# Side-chain choices in a minibinder for a Sel1 repeat protein

The target was a Sel1 repeat family protein from the Terrabacteria group.

Target sequence: MWGTEAERMAFAAVYPLFYGSSEERNYAKGIKTIKKLAENSYAPALCALGIAYFDHMGVRRDYVESFNCYMSAAEQGYPSAECGIGNFYAIVHPKHNACENNPEKAVKWWLKASEHGNPGAQCNLAGYYLNGTGVNVNPVEAFIWGTMAVHCSTIRFRSAEVFRDQALELLNEAQVNEANSRIGVLKGNLPKAWSDHITYWRFLYQAWGQSFEEK

Starting binder sequence: MFSEEEDKEILKERVKDNLEYIKLAVQKNVTVFSDSPDFPIESGDLEDIEDVLLKRFPKVFEKIEDEKVKKELIKLRNEVLEVVRKKMKE

The predicted pose of the binder on its target:
């Protein structure tokens, strides 16, 4: 878990202001709390503020501020922010002026996110290892990260299944045994309960968000 | 807080930019998750992206009063949909 109990409760209470029903949503109200938490370097709030700058959620879109917020959370090891930084380096957007396209840096950041259990980053690594983008082609790595993405996802992740199965077709028995041994170690090292931002935020809201709002 | 005119312009730009981002990510073989409450992509699967393009974007298009702008955005959505569907066949 990230931050103090007070930070988690405050952050949890804001969840429906962004992801609730149309009647619950209030970006302007939610962003005030998110900014306060981000000022104290609370990684989940920094990630949320990065998303808000990326998509006009209570603030005017600003890709540079989005990148800076994501990076601040990513430097703390927040998995969705690490994945988000990887995405910034991988995708060239016409209005994107936060960084230059760099698939090698995308892979480096996705690897950090993947070791922390982020299924989107794991799926992207699997694809890049199959195609040799930003890294040399390596089906053993692709199988490992495709398998991890299926494991770490809270819902069915068909893209990860496809990459896993494509990679498996390229492996001999010794390579499968090596990969499975490494998968076992990776699973044993995963942080509990939070591999992606929205799943973690929803979990916090279910645990504490309603109680904080009543106070 | 944004004025009514700013809200309309922001919505147009949000729709356009989200469509372009989805297209670029799909073309780059980057799994797209969208944490936007208006355009959520939870699984990153191409089938889910197709569903968002077909089911969520039209609801946002209904909020756009300028028919010329709406037609331009629908055309862009259709272009992105073709990119997604081409990838689904690979």
């Amino acid at each position: 878990m990230w931050g103090t109990e007070a930070e988690r409760m405050a952050f949890a209470a804001v969840y429906p202001l962004f992801y609730g029903s149309s009647e619950e949503r209030n970006y302007a109200k939610g962003i005030k709390t998110i900014k306060k938490l981000a000022e104290n370097s609370y990684a989940p709030a920094l990630c949320a503020l990065g998303i808000a700058y990326f998509d006009h959620m209570g603030v005017r879109r600003d890709y540079v501020e989005s990148f800076n917020c994501y990076m601040s959370a990513a430097e703390q090891g927040y998995p969705s922010a690490e994945c988000g930084i990887g995405n910034f380096y991988a995708i060239v957007h016409p209005k994107h002026n936060a960084c230059e396209n760099n698939p090698e840096k995308a892979v480096k950041w996705w690897l950090k996110a993947s070791e922390h259990g982020n299924p989107g980053a794991q799926c992207n690594l699997a694809g890049y290892y199959l195609n040799g983008t930003g890294v040399n082609v390596n089906p053993v790595e692709a199988f490992i990260w495709g398998t991890m993405a299926v494991h770490c996802s809270t819902i069915r992740f068909r893209s990860a299944e496809v990459f896993r199965d494509q990679a498996l077709e390229l492996l001999n028995e010794a390579q499968v045994n090596e990969a499975n041994s490494r998968i076992g170690v990776l699973k044993g090292n995963l942080p509990k309960a939070w591999s992606d931002h929205i799943t973690y935020w929803r979990f916090l809201y279910q645990a504490w968000g309603q109680s904080f709002e009543e106070k | 807080m944004f004025s009514e005119e700013e809200d309309k312009e922001i919505l147009k730009e949000r729709v356009k930019d989200n469509l372009e981002y989805i297209k670029l990510a799909v073309q780059k073989n980057v799994t797209v998750f969208s944490d936007s409450p208006d355009f959520p992509i939870e699984s990153g699967d191409l089938e889910d992206i197709e569903d968002v393009l077909l089911k969520r974007f039209p609801k946002v298009f209904e909020k756009i009063e300028d028919e010329k702008v709406k037609k331009e955005l629908i055309k862009l959505r259709n272009e992105v949909l073709e990119v997604v569907r081409k990838k689904m066949k690979e």

Every structure and binding outcome here is a computed prediction, not a measurement.

## Around target R25 and H93

The first step made two substitutions in the binder's long loop, P37K and D38S. P37 had nestled among target F18, Y19, Y27 and M57, with a backbone hydrogen bond to target R25, while D38 formed a salt bridge with that arginine. The predicted effect was a looser hold on the target.

K37 placed a positive charge beside target R25 and S38 made no lasting contact, so an attraction had probably given way to a repulsion. The starting design remained the parent, meaning the best design so far and the basis for the next step.

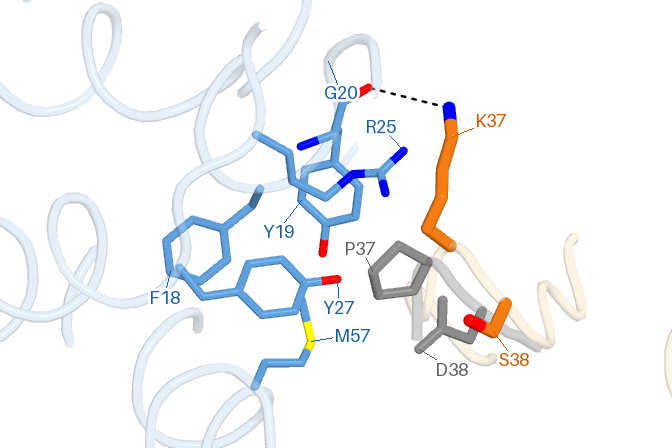
P37K and D38S near target Y19, R25 and Y27, with old side chains gray, new ones orange and target residues blue. Throughout, dashed lines are the polar contacts of just the one model drawn; some don't hold up in repeat predictions, and the text doesn't count them.

Next came L24V in the binder's first helix, where leucine had rested against target H93. Of the two, parent and variant, neither was predicted to be the better binder. Valine leaned on target I91 instead, apparently trading one modest contact for another, and the parent was kept.

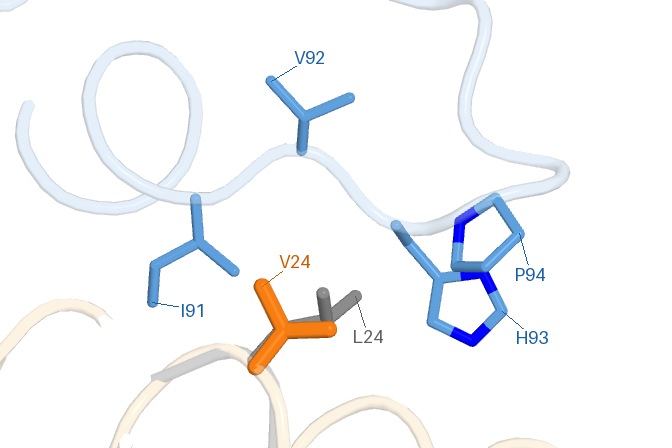
L24V beside target I91, V92, H93 and P94.

The third step paired L24F, at that same contact with target H93, with S36D, which replaced a loop serine hydrogen-bonded to target D55. With these substitutions, the binder was expected to bind far less avidly. The complex could not be modelled reliably. An aspartate next to target D55 may have been repelled, though the bulkier phenylalanine could also have contributed.

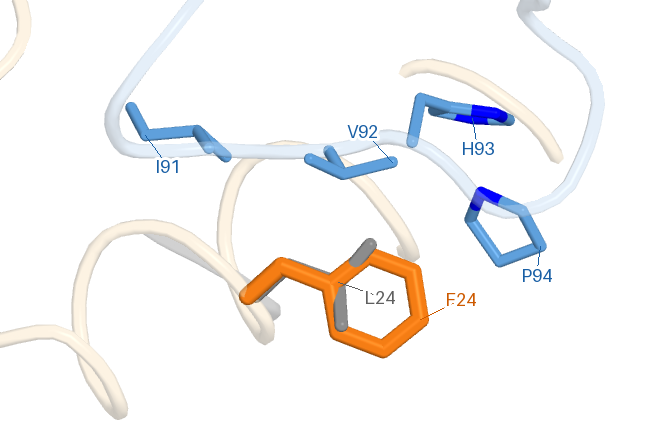
L24F with target residues I91 through P94.

## The loop across target N124 and S159

T31D replaced a binder threonine that lay against target F157 and hydrogen-bonded to target N124 through both backbone and side chain. All told, the variant bound more weakly in the model.

D31 kept the backbone bond and touched target C123, but the side-chain bond and the F157 contact were gone. Threonine offers a hydroxyl that can donate a hydrogen bond and a methyl for nonpolar contact, and this site probably used features that aspartate lacks.

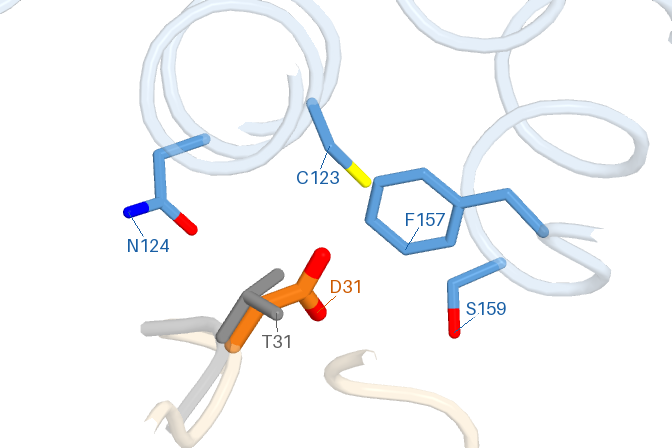
T31D among target C123, N124, F157 and S159.

S36Q and G44I followed. Binder S36 had bonded to target D55, and G44 had only grazed target S159. The computed effect was a looser grip.

Q36 and I44 merely brushed those same partners, and target D55 also lost its salt bridge to binder R14 and its hydrogen bond to binder N18. Larger side chains may have fitted the loop poorly, particularly in place of glycine, which allows backbone angles that isoleucine resists. Neither substitution was tested alone.

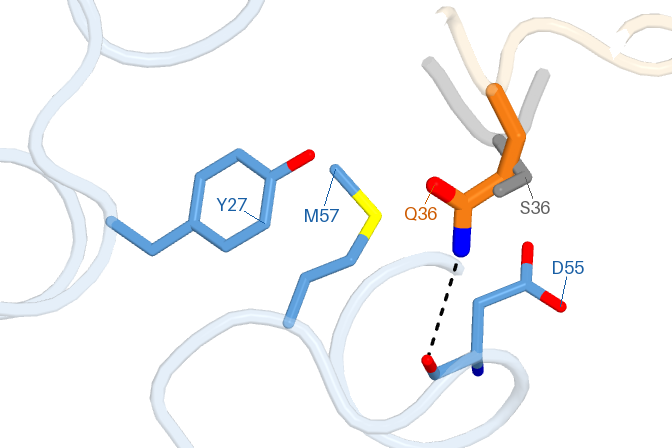
S36Q near target Y27, D55 and M57.

The sixth step combined F2N and V30A. Near the binder's N-terminus, F2 had lain on target V59 and R60, while V30 in the long loop sat among target I91, W110 and Y128. Between parent and variant, the better predicted binder was the parent, by a wide margin.

No dependable binding arrangement emerged. Both substitutions removed nonpolar surface from contact sites, a plausible cause, although their shares could not be separated.

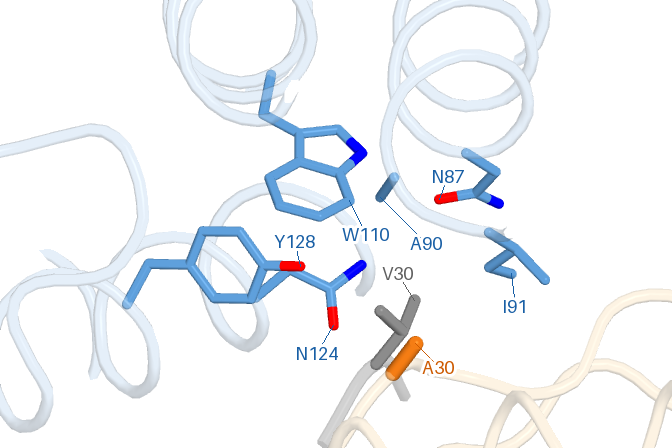
V30A near target I91, W110 and Y128, with the variant laid onto the parent's pose.

G44N and E47Q altered two lightly engaged binder residues: G44 skimmed target S159, and E47, in the second helix, just reached target R158. With this pair, the binder was expected to bind much less avidly.

Its placement on the target became uncertain, and such faint original contacts did not explain so large a drop. Both steps that replaced G44 fared badly, which hinted that the loop needed glycine's flexibility, but each included another substitution.

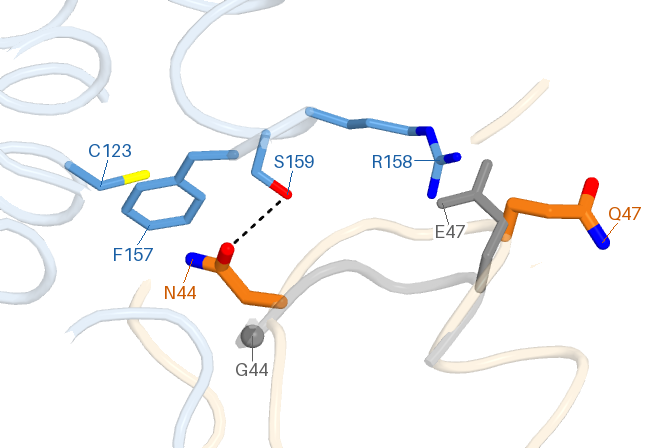
G44N and E47Q near target F157, R158 and S159.

## Polar contacts at target D55, K95 and R158

R14K and P37F came next. From the binder's first helix, R14 had formed a salt bridge with target D55, bonded to its backbone and touched target H56. P37 occupied the patch around target Y19. Overall, the variant was predicted to bind about the same, and it was not carried forward.

K14 retained the backbone bond and the H56 contact, whereas F37 found no stable partner. Binder N18 lost its bond to target D55, and the backbone of binder K28 gained one to target Y128. Either the missing contacts mattered little or the gain offset them.

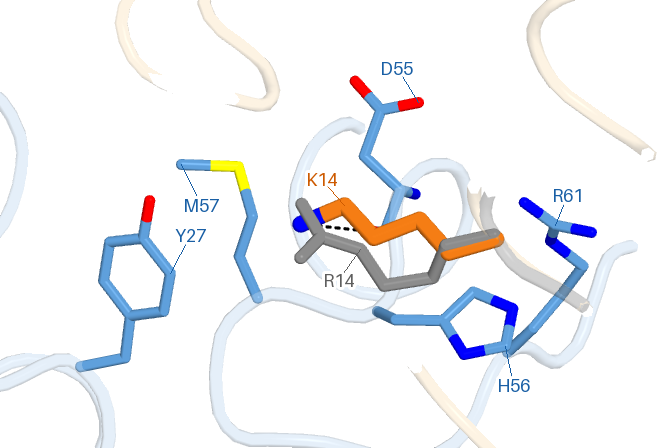
R14K beside target D55, H56 and R61.

The ninth step made E6M and E13S in the same helix. E6 had been in marginal contact with target R60, and E13 had formed a salt bridge with target K95. The modelled hold on the target became looser.

M6 had no persistent contact, S13 hydrogen-bonded to target R61, and the distant bridge between binder D38 and target R25 disappeared. Removing two acids that faced a basic stretch of the target may have weakened the overall electrostatic attraction.

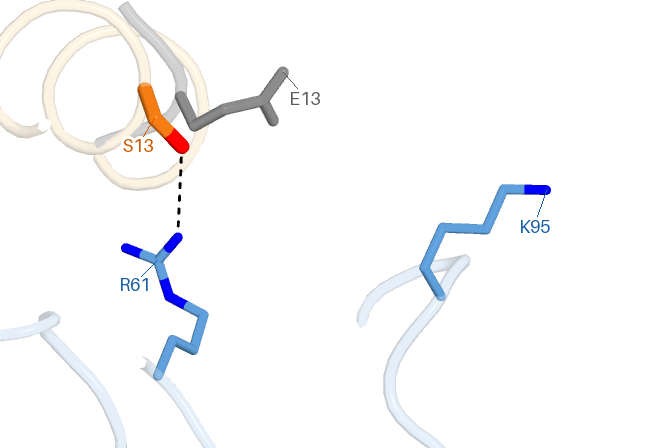
E13S with target R61 and K95.

L24M was then combined with D45V. Binder L24 had touched target H93, while D45 lay against target F157 and R158 and hydrogen-bonded to the backbones of target R158 and S159 and to the S159 side chain. Of the two designs, the parent was by far the better predicted binder.

The variant gave no trustworthy complex. A carboxylate is well suited to accepting bonds from neighboring backbone amides, and valine's side chain can accept none. That made D45V the likelier cause, although L24M was not excluded.

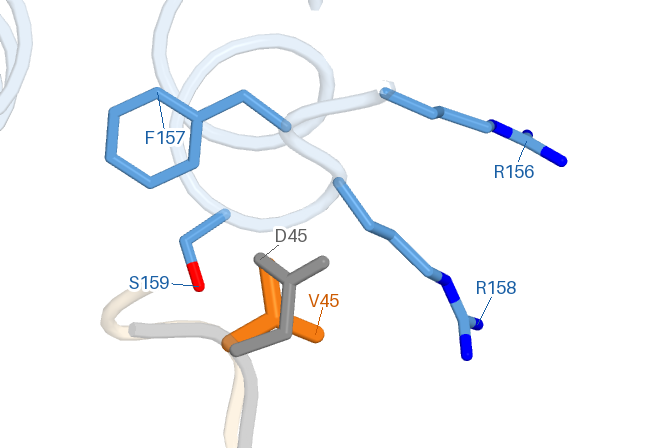
D45V near target F157, R158 and S159, with the variant superimposed on the parent's pose.

## The loop between target Y19 and Y128

D35Y changed a binder aspartate whose backbone bonded to target Y19 and which sat against target I51 and I198. With this substitution, the binder was predicted to bind more avidly, and the variant became the parent.

Y35 preserved those contacts and added target H197. An aromatic ring probably suited the two isoleucines better than a charged group had. The gain came despite losing the bond from binder S36 to target D55 and the bridge from binder D38 to target R25, suggesting that neither was essential.

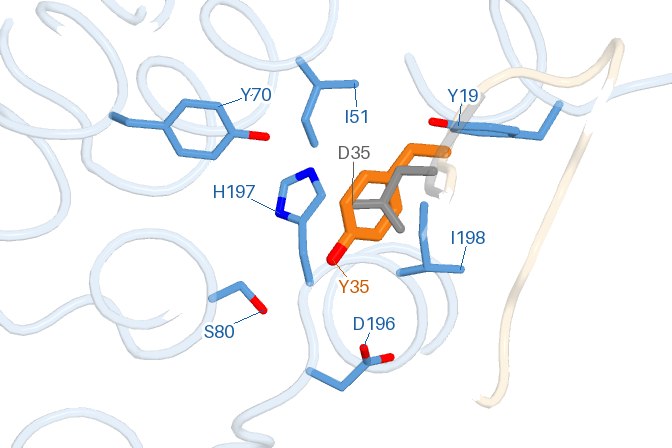
D35Y among target Y19, I51, H197 and I198.

On the Y35 parent, the twelfth step introduced V30I and T31P. V30 had fitted against target I91, W110 and Y128, and T31 had bonded to target N124 and touched target F157. All told, the variant bound far more weakly in the prediction.

The binder shifted on the target, leaving I30 against target V92 and P31 scarcely reaching N124. Binder D45 also lost its bond to the backbone of target R158. Proline has neither a backbone NH nor a hydroxyl and restricts loop shape, which may explain the disruption, though isoleucine's extra bulk could have added to it.

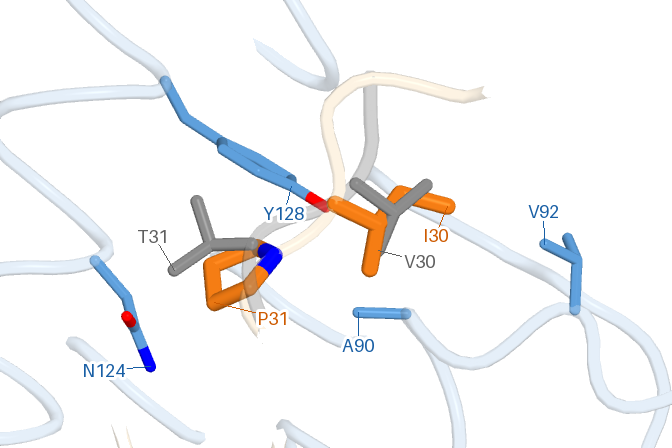
V30I and T31P near target V92, N124 and Y128, with the old binder laid onto the new pose.

R14Y and P37E followed. In this parent, R14 touched target D55 and bonded to its backbone, while P37 rested on target Y19 and R25. The predicted hold was neither tighter nor looser, so the parent stayed.

Y14 leaned on target H56 and E37 formed a salt bridge with target R25, while binder Y35 exchanged its backbone bond to target Y19 for a packing contact. Gains and losses may have cancelled. Among the variants at position 37, only the one with lysine had done worse, consistent with repulsion by that arginine.

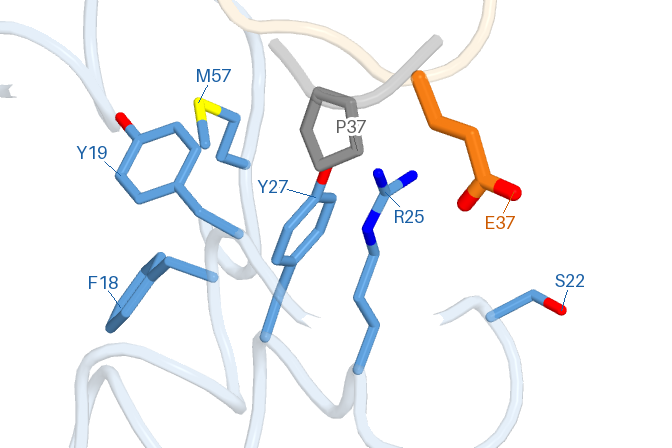
P37E near target F18, Y19, R25 and Y27.

P40R replaced a binder loop proline that had no regular partner on the target. Between parent and variant, neither came out as the better binder in the model. R40 lay near the like charge of target R202 at no evident cost, perhaps because a long, flexible side chain can turn toward solvent. The substitution was not kept.

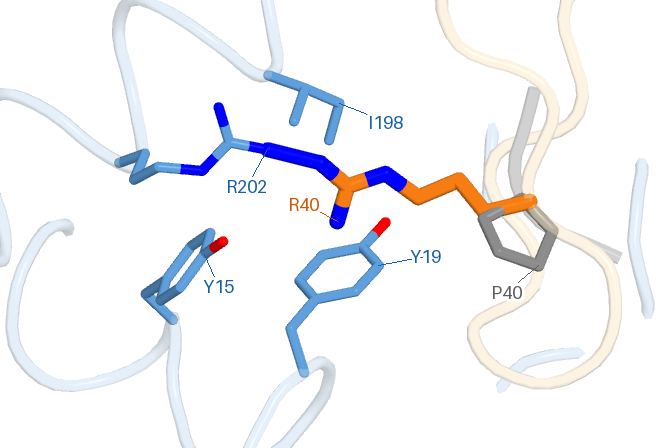
P40R with target Y15, Y19, I198 and R202.

## The second helix and other flanking contacts

The next step paired F33I with E47Y. Binder F33 had lain against target G120, and E47 in this parent rested on target R158. With both substitutions, the binder was expected to bind more avidly, and both joined D35Y in the new parent.

I33 made no sustained contact, Y47 lay against target R158, and binder R14 gained a bond to the backbone of target H56. Aromatic rings often sit favorably along arginine, which offered one explanation, but this step could not divide the credit.

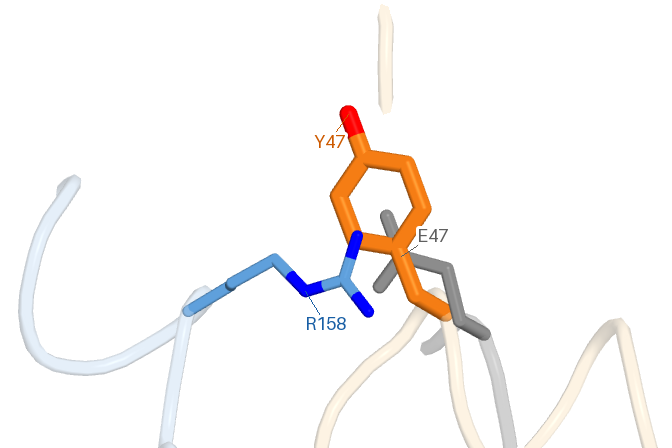
E47Y beside target R158.

L24K and Y47E then changed a binder leucine that only brushed target I91 and P94, and returned the tyrosine on target R158 to glutamate. Taken together, they gave weaker predicted binding, so the parent kept L24 and Y47.

K24 touched target P94, E47 formed a salt bridge with target R158, and binder E13 gained one with target K95. Added salt bridges thus did not guarantee improvement. The result fitted a preference for tyrosine at position 47, although lysine near target K95 might also have been unfavorable.

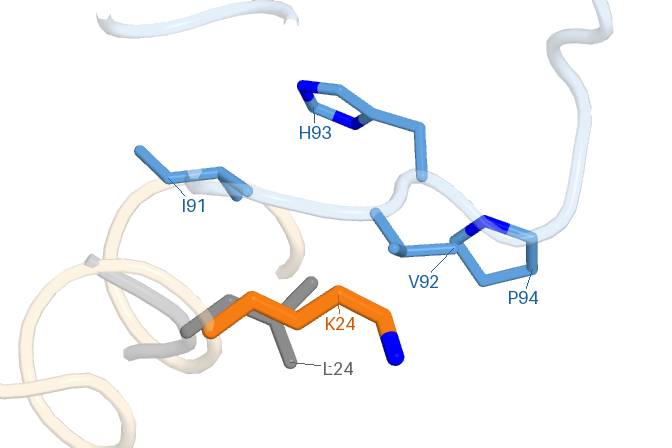
L24K near target I91, H93 and P94.

M1E and D48E replaced the binder's first residue, which had grazed target A28, and a second-helix aspartate with no consistent target contact. The predicted effect was a tighter hold, and both substitutions were carried forward. E1 still only skimmed A28 and E48 remained unengaged, so the contacts did not explain the gain.

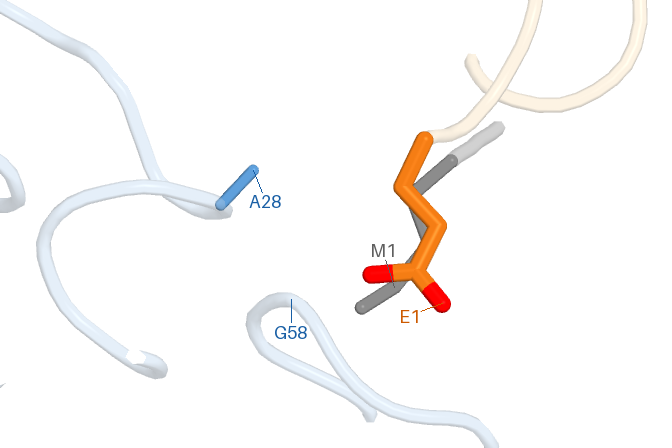
M1E near target A28 and G58.

## The interface as a whole

The best design carried M1E, F33I, D35Y, E47Y and D48E. It was predicted to bind far better than the start, with a confidently modelled interface.

Final binder sequence: EFSEEEDKEILKERVKDNLEYIKLAVQKNVTVISYSPDFPIESGDLYEIEDVLLKRFPKVFEKIEDEKVKKELIKLRNEVLEVVRKKMKE

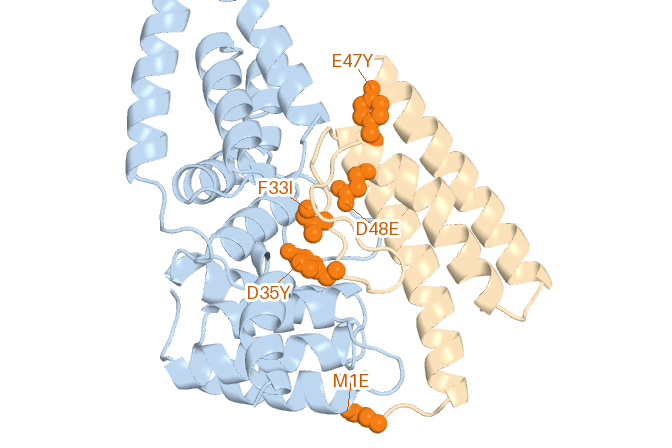
The whole final complex, with the target pale blue, the binder pale orange and side chains that differ from the start as orange spheres.

The predictions favored nonpolar or aromatic side chains on several separate patches. The clearest case was binder Y35 against target I51 and I198, the only improvement traced to a single substitution. Paired substitutions supported valine at position 30 against target I91, W110 and Y128, tyrosine at 47 along target R158 and, less certainly, phenylalanine at 2 on target V59 and R60.

The favored polar residues were short ones with well-placed hydrogen bonds: threonine at 31 for target N124, and aspartate at 45 for target R158 and S159, probably helped by glycine at 44. Acids on the first helix appeared to suit target R60, R61 and K95. Binder D17 bridged the latter two and Y21 lay on target F54, I91 and H93, though neither was varied. Binder positions 14, 24, 37 and 40 each tolerated at least one replacement.

The predictions argued against reshaping the loop at binder positions 30, 31 and 44 or removing the carboxylate at 45. More tentatively, they disfavored a positive charge at 37 beside target R25 and a negative one at 36 beside target D55.